# Side-chain chemistry at a designed interface with RNA 2',3'-cyclic phosphodiesterase

A phenylalanine, carried on a β-strand and surrounded by several arginines and histidines, marks the site examined here. The target is a bacterial RNA 2',3'-cyclic phosphodiesterase, and the binder is a helical protein of 64 residues. All structures and binding effects described here are computed, and none is measured.

Target sequence: MRAFFCIPIPDVLRDSIDAIARDLRSKTTMHASWVALENYHVTLGFLGDIDASLTVPLEALCRSLCTATAPFECVLDQVGAFPDADRARVIWVGGDAPQPFRKLSSALGAGLEELGFPRARSESHVHVTLTRIKDHPDPSLSNLIIRANPIELGRLFVDRIVLMESVLTQRGAIYSPLFTVNLRQPSA

Starting binder sequence: MSRVKDILKRKFGMSDKEANEFINFIEMKYLNGGETADQDLKEIDDEDDVANILQDIYDDYEKS

Modelled complex:
Amino acid sequence: MRAFFCIPIPDVLRDSIDAIARDLRSKTTMHASWVALENYHVTLGFLGDIDASLTVPLEALCRSLCTATAPFECVLDQVGAFPDADRARVIWVGGDAPQPFRKLSSALGAGLEELGFPRARSESHVHVTLTRIKDHPDPSLSNLIIRANPIELGRLFVDRIVLMESVLTQRGAIYSPLFTVNLRQPSA
Amino acid sequence: MSRVKDILKRKFGMSDKEANEFINFIEMKYLNGGETADQDLKEIDDEDDVANILQDIYDDYEKS
Repeated sequence: MRAFFCIPIPDVLRDSIDAIARDLRSKTTMHASWVALENYHVTLGFLGDIDASLTVPLEALCRSLCTATAPFECVLDQVGAFPDADRARVIWVGGDAPQPFRKLSSALGAGLEELGFPRARSESHVHVTLTRIKDHPDPSLSNLIIRANPIELGRLFVDRIVLMESVLTQRGAIYSPLFTVNLRQPSA
Repeated sequence: MSRVKDILKRKFGMSDKEANEFINFIEMKYLNGGETADQDLKEIDDEDDVANILQDIYDDYEKS
């Protein structure tokens, strides 16, 4: 099965993200795969194709990390592109990765490497993918991205991690949660 | 062999391990669990055009 660790996006924020995606889509004429509203997420770790028996040690790793991590917020205040706006392959919304995000991502990467997964690279941004460009970006895209910034999407409250199964269909990817683990609950 | 992996090994001089690590980076950061690298690039027939895209992503990979 194909799987990845992610942070889910609450519905109100999904609607706001999708409004930005729809606006960009309406202003561009490029061959691109636009992410469905229900599929928006922040990826923490990619596993590729795994045997189902790995879910046991993966859940144990996830619980260990979540017990040590208080909930935190990510500010979503920019539209960006990978590698950059002039050579865009991916358009995303997001923000600078806060220290708690970088710590959690790094610790997950280290734990996954111990389980035999490839070494993860560090991430400078929290990002939610809007679209993947299939051939050539629209020539106006760089200016559209520049003019879209800054944005006021708000804050993503991170309180849990999901291991997601991905199944590719002709209608797009279908994501199904395998397990969800809450971060350490704050004293109320 | 995957088309992308073959190009990485032939044109970038990557070992099998290096190619797998780079493909994992592409699939995590650029594809978000949606498609494989081969599926994402399948509509681009010219290997030099694919290699140019992979070079742009590789430049990003090296900065991280």

Each round mutates the binder and compares the variant with the baseline, the best design so far.

## Glutamate 35 to glutamine and isoleucine 53 to methionine

Predicted affinity for this variant goes down. The binder's loop residue Glu35 forms salt bridges with target Arg132 and Lys134, whereas neutral Gln35 rests against target Leu168. In helix 4, Met53 only grazes the target Arg89 that Ile53 lies against. Either loss could be responsible, and the starting design remains the baseline.

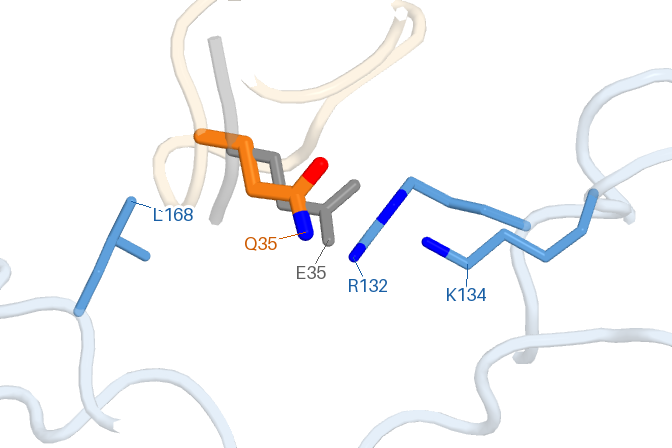
Glutamate 35 to glutamine, with the old side chain in gray, the new one in orange, and target Arg132, Lys134 and Leu168 in blue. Only one of the repeated predictions is pictured each time, with dashes for its possible hydrogen bonds; a bond that most other predictions lack is treated as absent in the text.

## Tyrosine 30 to phenylalanine and asparagine 32 to glutamine

This variant's affinity probably sinks below the baseline. In helix 2, Phe30 retains the tyrosine's contacts with target Phe82, Pro83, Arg89 and Val90. In the following loop, Gln32 exchanges the asparagine's hydrogen bonds to target Thr43 and Tyr175 for bonds to His41, His127 and Thr129. These contacts offer no clear explanation, and both mutations are dropped.

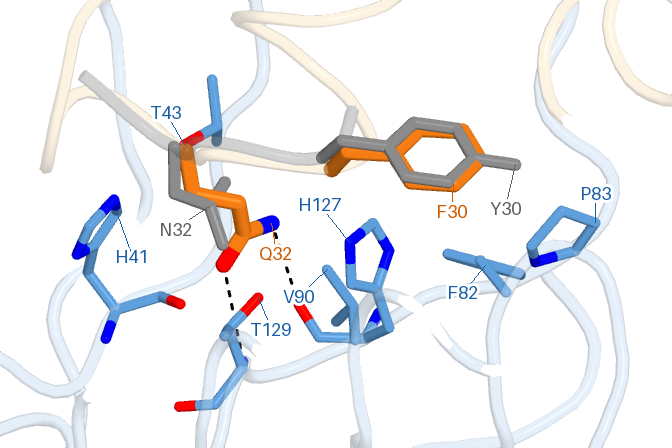
Asparagine 32 to glutamine and tyrosine 30 to phenylalanine, with target His41, Thr43, Phe82, Pro83, Val90, His127 and Thr129.

## Glycine 34 to asparagine and aspartate 56 to glutamate

The variant is predicted to lose affinity. Loop residue Gly34 hardly meets the target, while Asn34 contacts target Arg132 and hydrogen-bonds to Tyr175. In helix 4, however, Glu56 lacks the aspartate's salt bridge to target Arg87, and binder Asp59 loses its bridge to the same arginine. These losses may outweigh the gains, and neither mutation is kept.

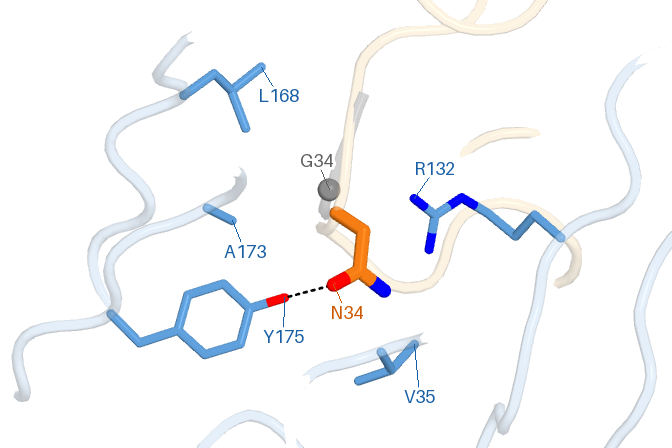
Glycine 34 to asparagine, with target Arg132, Leu168, Ala173 and Tyr175.

## Glutamate 43 to threonine

Variant and baseline are expected to bind about equally well. The binder's loop glutamate hydrogen-bonds to target His31, whereas the shorter threonine only brushes His31 and Lys134. That bond apparently contributes little, and the baseline stands.

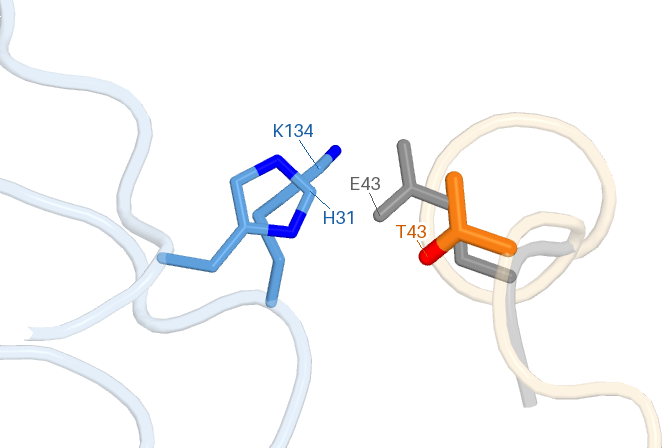
Glutamate 43 to threonine, with target His31 and Lys134.

## Glutamate 43 to phenylalanine and aspartate 49 to tyrosine

This variant should bind the target more tightly than the baseline. Phe43 replaces the hydrogen bond to target His31 with packing against His31 and Lys134. In helix 4, where Asp49 makes no lasting contact, Tyr49 lies against target His136 and hydrogen-bonds to it and to the Asp135 backbone. Binder Ile44 also settles against Asp135. The round cannot separate the two mutations, and both enter the new baseline.

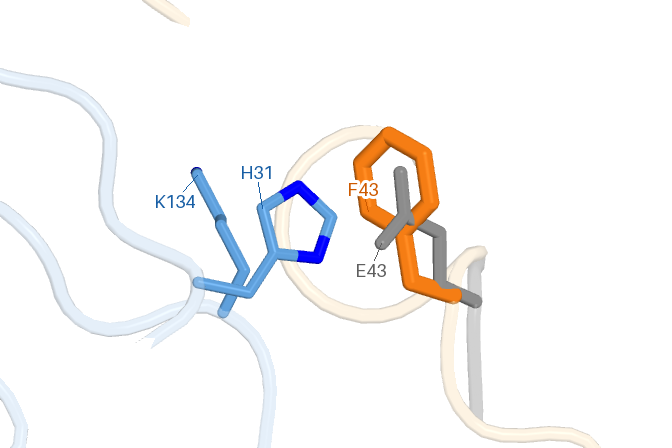
Glutamate 43 to phenylalanine, with target His31 and Lys134.

## Phenylalanine 43 to glycine

Predicted affinity stays about the same. Glycine gives up the ring's contacts with target His31 and Lys134, and binder Ile44 leaves Asp135, although binder Asn32 gains contacts elsewhere. Since both this and the threonine mutation are neutral, the preceding gain probably comes mainly from position 49. The baseline retains Phe43.

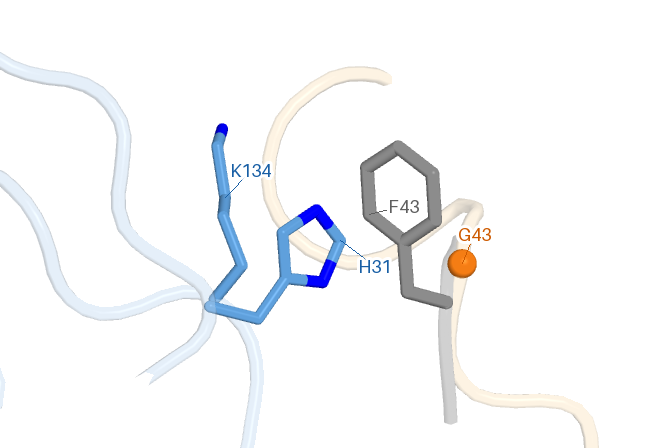
Phenylalanine 43 to glycine, with target His31 and Lys134.

## Glutamate 35 to lysine

The variant's affinity probably falls far below the baseline. Lys35 keeps a backbone hydrogen bond to target Arg2, but replaces the salt bridge to Lys134 with a positive charge close to both Lys134 and Arg132. Binder Asp40 loses its bridge to Lys134 as well. Lost attraction, compounded by repulsion, is the likely cause and fits the earlier glutamine variant. Glu35 stays.

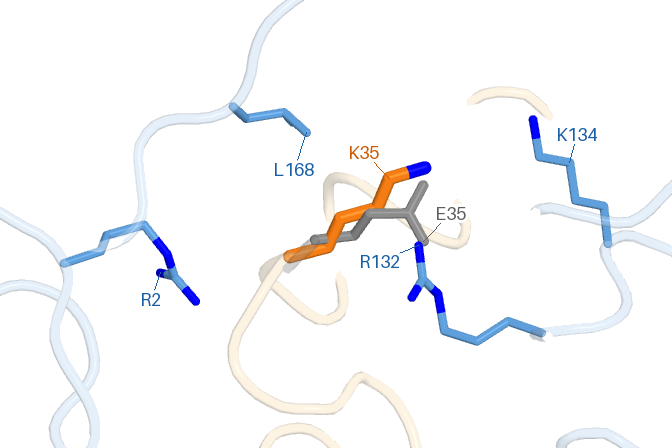
Glutamate 35 to lysine, with target Arg2, Arg132, Lys134 and Leu168.

## Lysine 29 to threonine

The binder loses a great deal of predicted affinity. Like the lysine, Thr29 in helix 2 contacts target Phe82, and it adds a backbone hydrogen bond to His127. Elsewhere, binder Asp59 loses its salt bridge to target Arg87. The contacts hardly account for so large a drop, though β-branched threonine is generally less suited to a helix. Lys29 is retained.

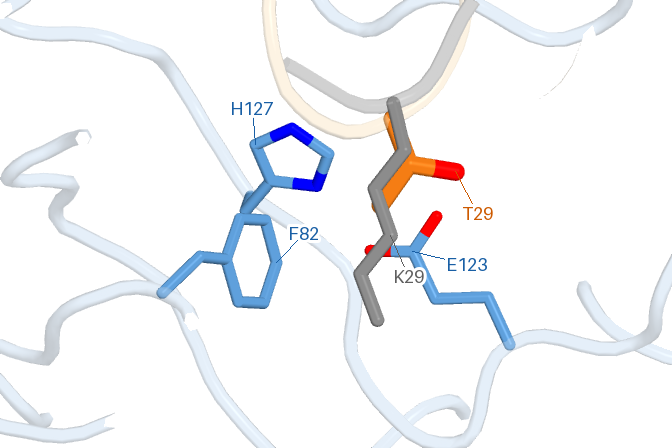
Lysine 29 to threonine, with target Phe82, Glu123 and His127.

## Isoleucine 44 to phenylalanine

Set against the baseline, this variant is predicted to bind more weakly. Ile44, in a binder loop, rests on target Asp135, and the larger ring also reaches Lys134. However, binder Tyr49 loses its bond to the Asp135 backbone, Phe43 leaves target His31, and Asp59 parts from target Arg87. The ring seems to unsettle its neighbours and is not adopted.

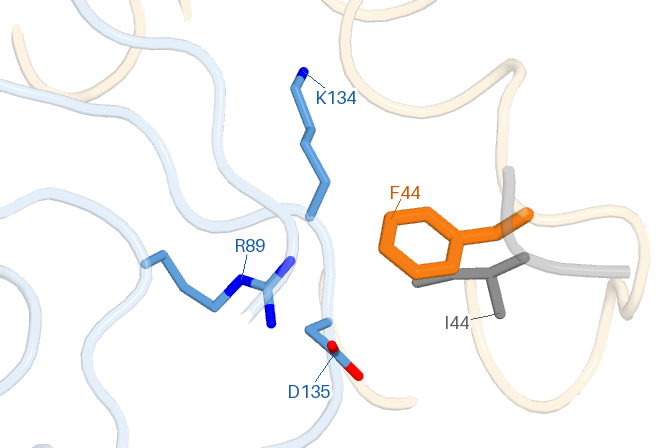
Isoleucine 44 to phenylalanine, with target Arg89, Lys134 and Asp135.

## Methionine 28 to phenylalanine

This variant should bind more tightly than the baseline. In the current baseline, Met28 of helix 2 contacts only target Gly45 and Phe46, while Phe28 covers the strand from Thr43 through Phe46. Because Gly45 has no side chain, it plausibly leaves a shallow surface that a flat, rigid ring fills well. Phe28 is carried forward.

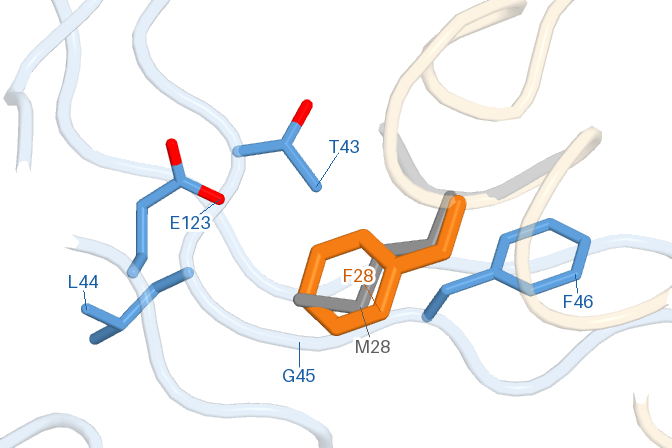
Methionine 28 to phenylalanine, with target Thr43, Leu44, Gly45 and Phe46.

## Asparagine 32 to glycine

Predicted affinity goes up. Asn32 touches target His41 and hydrogen-bonds to Thr43, whereas Gly32 bonds to both through its backbone. Salt bridges also appear from binder Lys29 to target Glu123 and from binder Asp40 to target Arg89. A small, flexible residue may let the loop sit closer, which is consistent with the decline of the variant bearing Gln32. Gly32 joins the baseline.

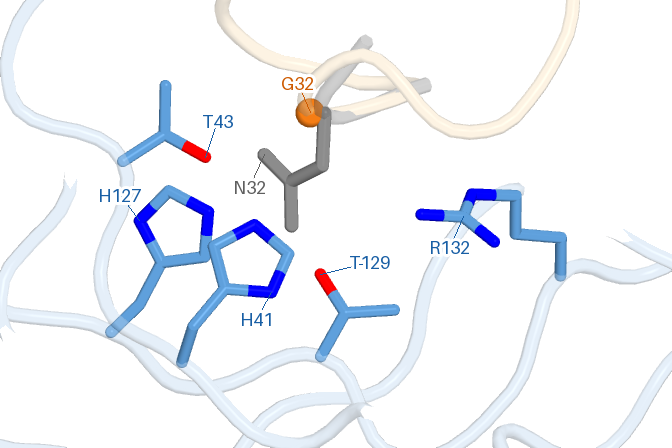
Asparagine 32 to glycine, with target His41, Thr43, His127 and Thr129.

## Isoleucine 44 to histidine

The variant's affinity probably slips below the baseline. His44 preserves the contact with target Asp135 and adds a hydrogen bond to the Lys134 backbone. Yet binder Tyr49 shifts its bond from the backbone of Asp135 to the side chain, while binder Leu31 and Asp40 lose their links to target Arg132 and Arg89, respectively. As with phenylalanine, a ring appears to disturb the surrounding interface, so Ile44 remains.

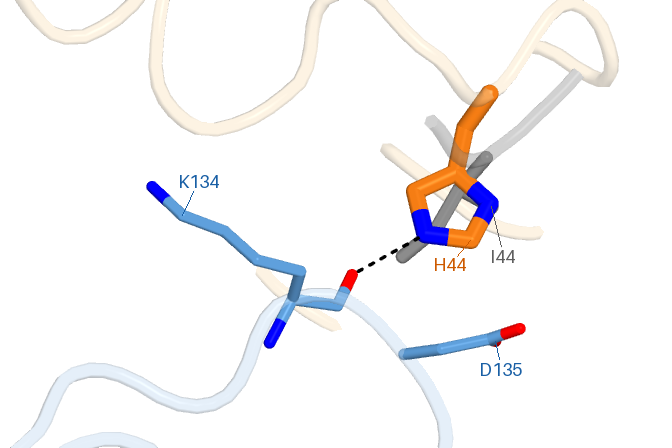
Isoleucine 44 to histidine, with target Lys134 and Asp135.

## Tyrosine 49 to arginine

The binder roughly keeps its predicted affinity. Arg49 contacts and hydrogen-bonds to target His136 as tyrosine does, and trades the bond to the Asp135 backbone for a salt bridge with that residue. Binder Ile44 loses contact with Asp135. A long hydrogen-bond donor of either kind seems to suffice, and Tyr49 stays in the baseline.

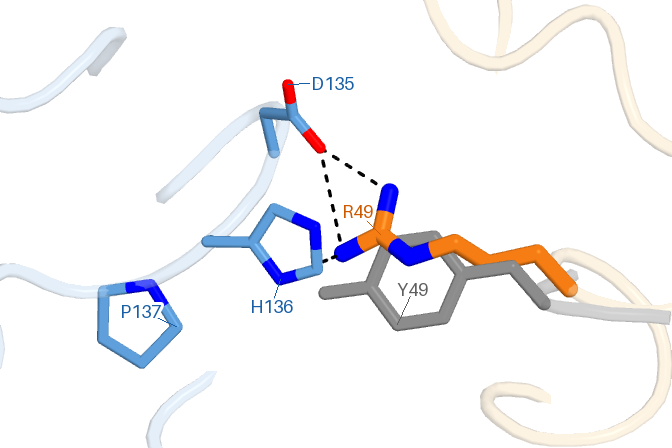
Tyrosine 49 to arginine, with target Asp135, His136 and Pro137.

## Tyrosine 30 to isoleucine

Compared with the baseline, the variant is expected to bind much more weakly. Ile30 still meets target Phe82 and Val90 but no longer reaches Pro83 or Arg89, and binder Asn24 leaves target Pro118. The patch probably needs the breadth of a ring, since the earlier phenylalanine also spans it. Tyr30 is kept.

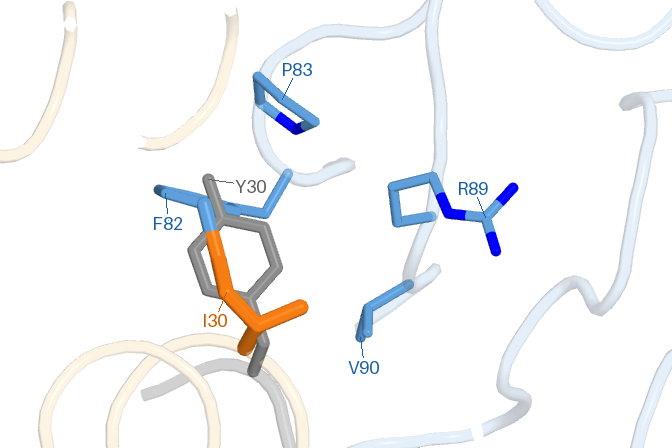
Tyrosine 30 to isoleucine, with target Phe82, Pro83, Arg89 and Val90.

## Aspartate 56 to glutamate

This variant should bind less tightly than the baseline. Glu56 still lies against target Arg87 but forms no salt bridge, the same bridge it lacks when paired with Asn34. The charge is unchanged, so the extra methylene presumably misplaces the carboxylate. Asp56 remains.

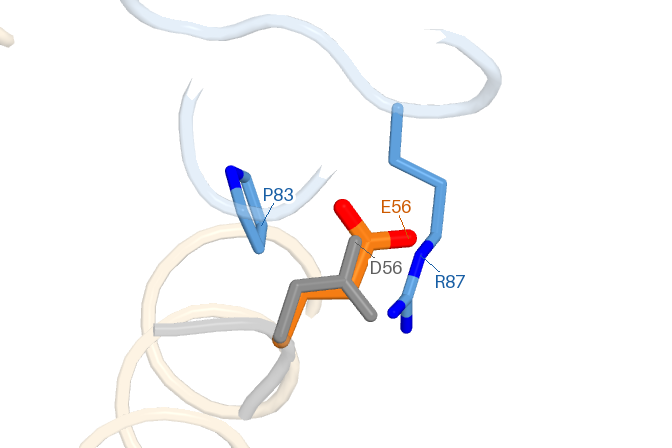
Aspartate 56 to glutamate, with target Pro83 and Arg87.

## Phenylalanine 28 to leucine

Predicted affinity goes down sharply. Leu28 holds on to target Gly45 and Phe46 but gives up Thr43 and Leu44, and binder Glu35 loses its backbone bond to target Arg2. Together with the methionine comparison, this suggests that hydrophobicity alone cannot replace the ring's flat coverage. The baseline keeps Phe28.

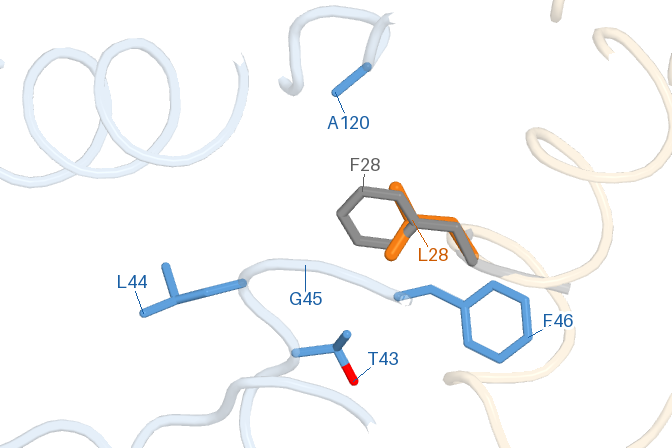
Phenylalanine 28 to leucine, with target Thr43, Leu44, Gly45 and Phe46.

## Lysine 29 to leucine

The variant's affinity probably drops well below the baseline. Leu29 keeps the backbone bond to target His127, but loses contact with Phe82 and merely touches Glu123, where lysine forms a salt bridge. Leucine suits helices, so helix preference cannot explain both this result and the threonine one. Lysine's reach and charge more likely matter, and it stays.

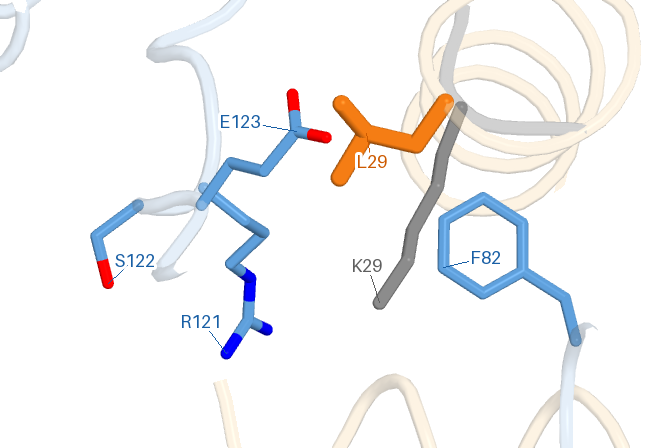
Lysine 29 to leucine, with target Phe82, Arg121, Ser122 and Glu123.

## Lysine 29 to asparagine and phenylalanine 43 to serine

The binder is predicted to lose affinity. Asn29 only skims target Phe82, Glu123 and His127, forfeiting the lysine's packing, salt bridge and backbone bond. Ser43 exchanges the ring's contacts with target His31 and Lys134 for a hydrogen bond to the Lys134 backbone. Earlier rounds point to position 29 as the likelier cause, though this pair does not isolate it. Neither mutation is kept.

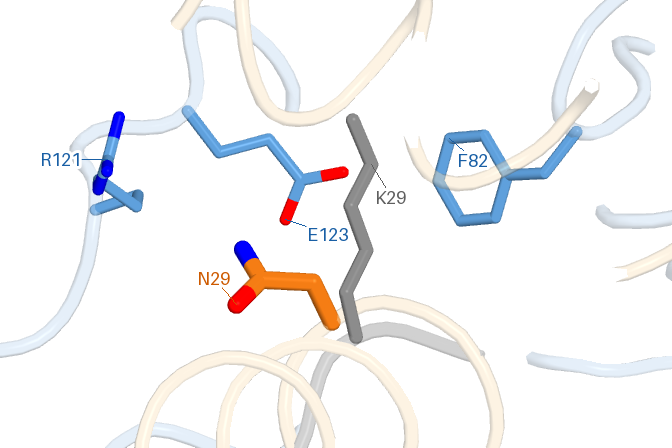
Lysine 29 to asparagine, with target Phe82, Arg121 and Glu123.

## The resulting design and what the target favors

The best design carries Phe28, Gly32, Phe43 and Tyr49. Its interface is modelled with confidence, and it is predicted to bind far better than the starting design.

Final binder sequence: MSRVKDILKRKFGMSDKEANEFINFIEFKYLGGGETADQDLKFIDDEDYVANILQDIYDDYEKS

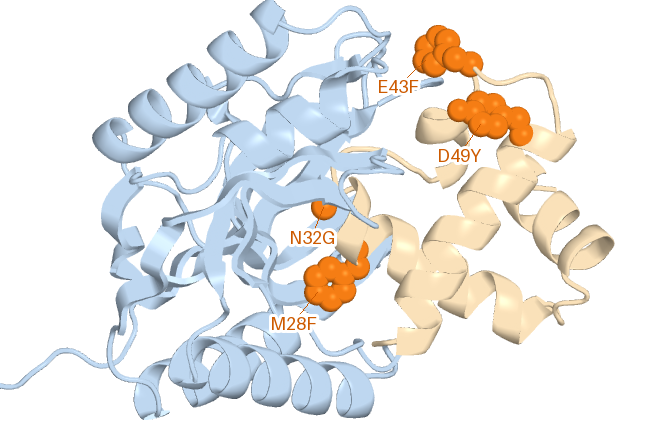
The whole final complex, with the target in pale blue, the binder in pale orange, and side chains that differ from the start as orange spheres.

The predictions favor an interface centred on binder helix 2, with phenylalanine at 28 over target Thr43 to Phe46, lysine at 29 between target Phe82 and Glu123, and tyrosine at 30 across target Phe82, Pro83, Arg89 and Val90. Just beyond the helix, they favor glycine at 32, whose backbone bonds to target His41 and Thr43.

Around this centre, the models prefer glutamate at 35 facing target Lys134, aspartate at 56 facing target Arg87, and tyrosine or arginine at 49 beside target Asp135 and His136. Binder position 43 appears tolerant. The largest predicted losses come from aliphatic replacements for the rings at 28 and 30, threonine or leucine at 29, and a positive charge at 35. The predictions also argue against a ring at 44 and a longer acid at 56.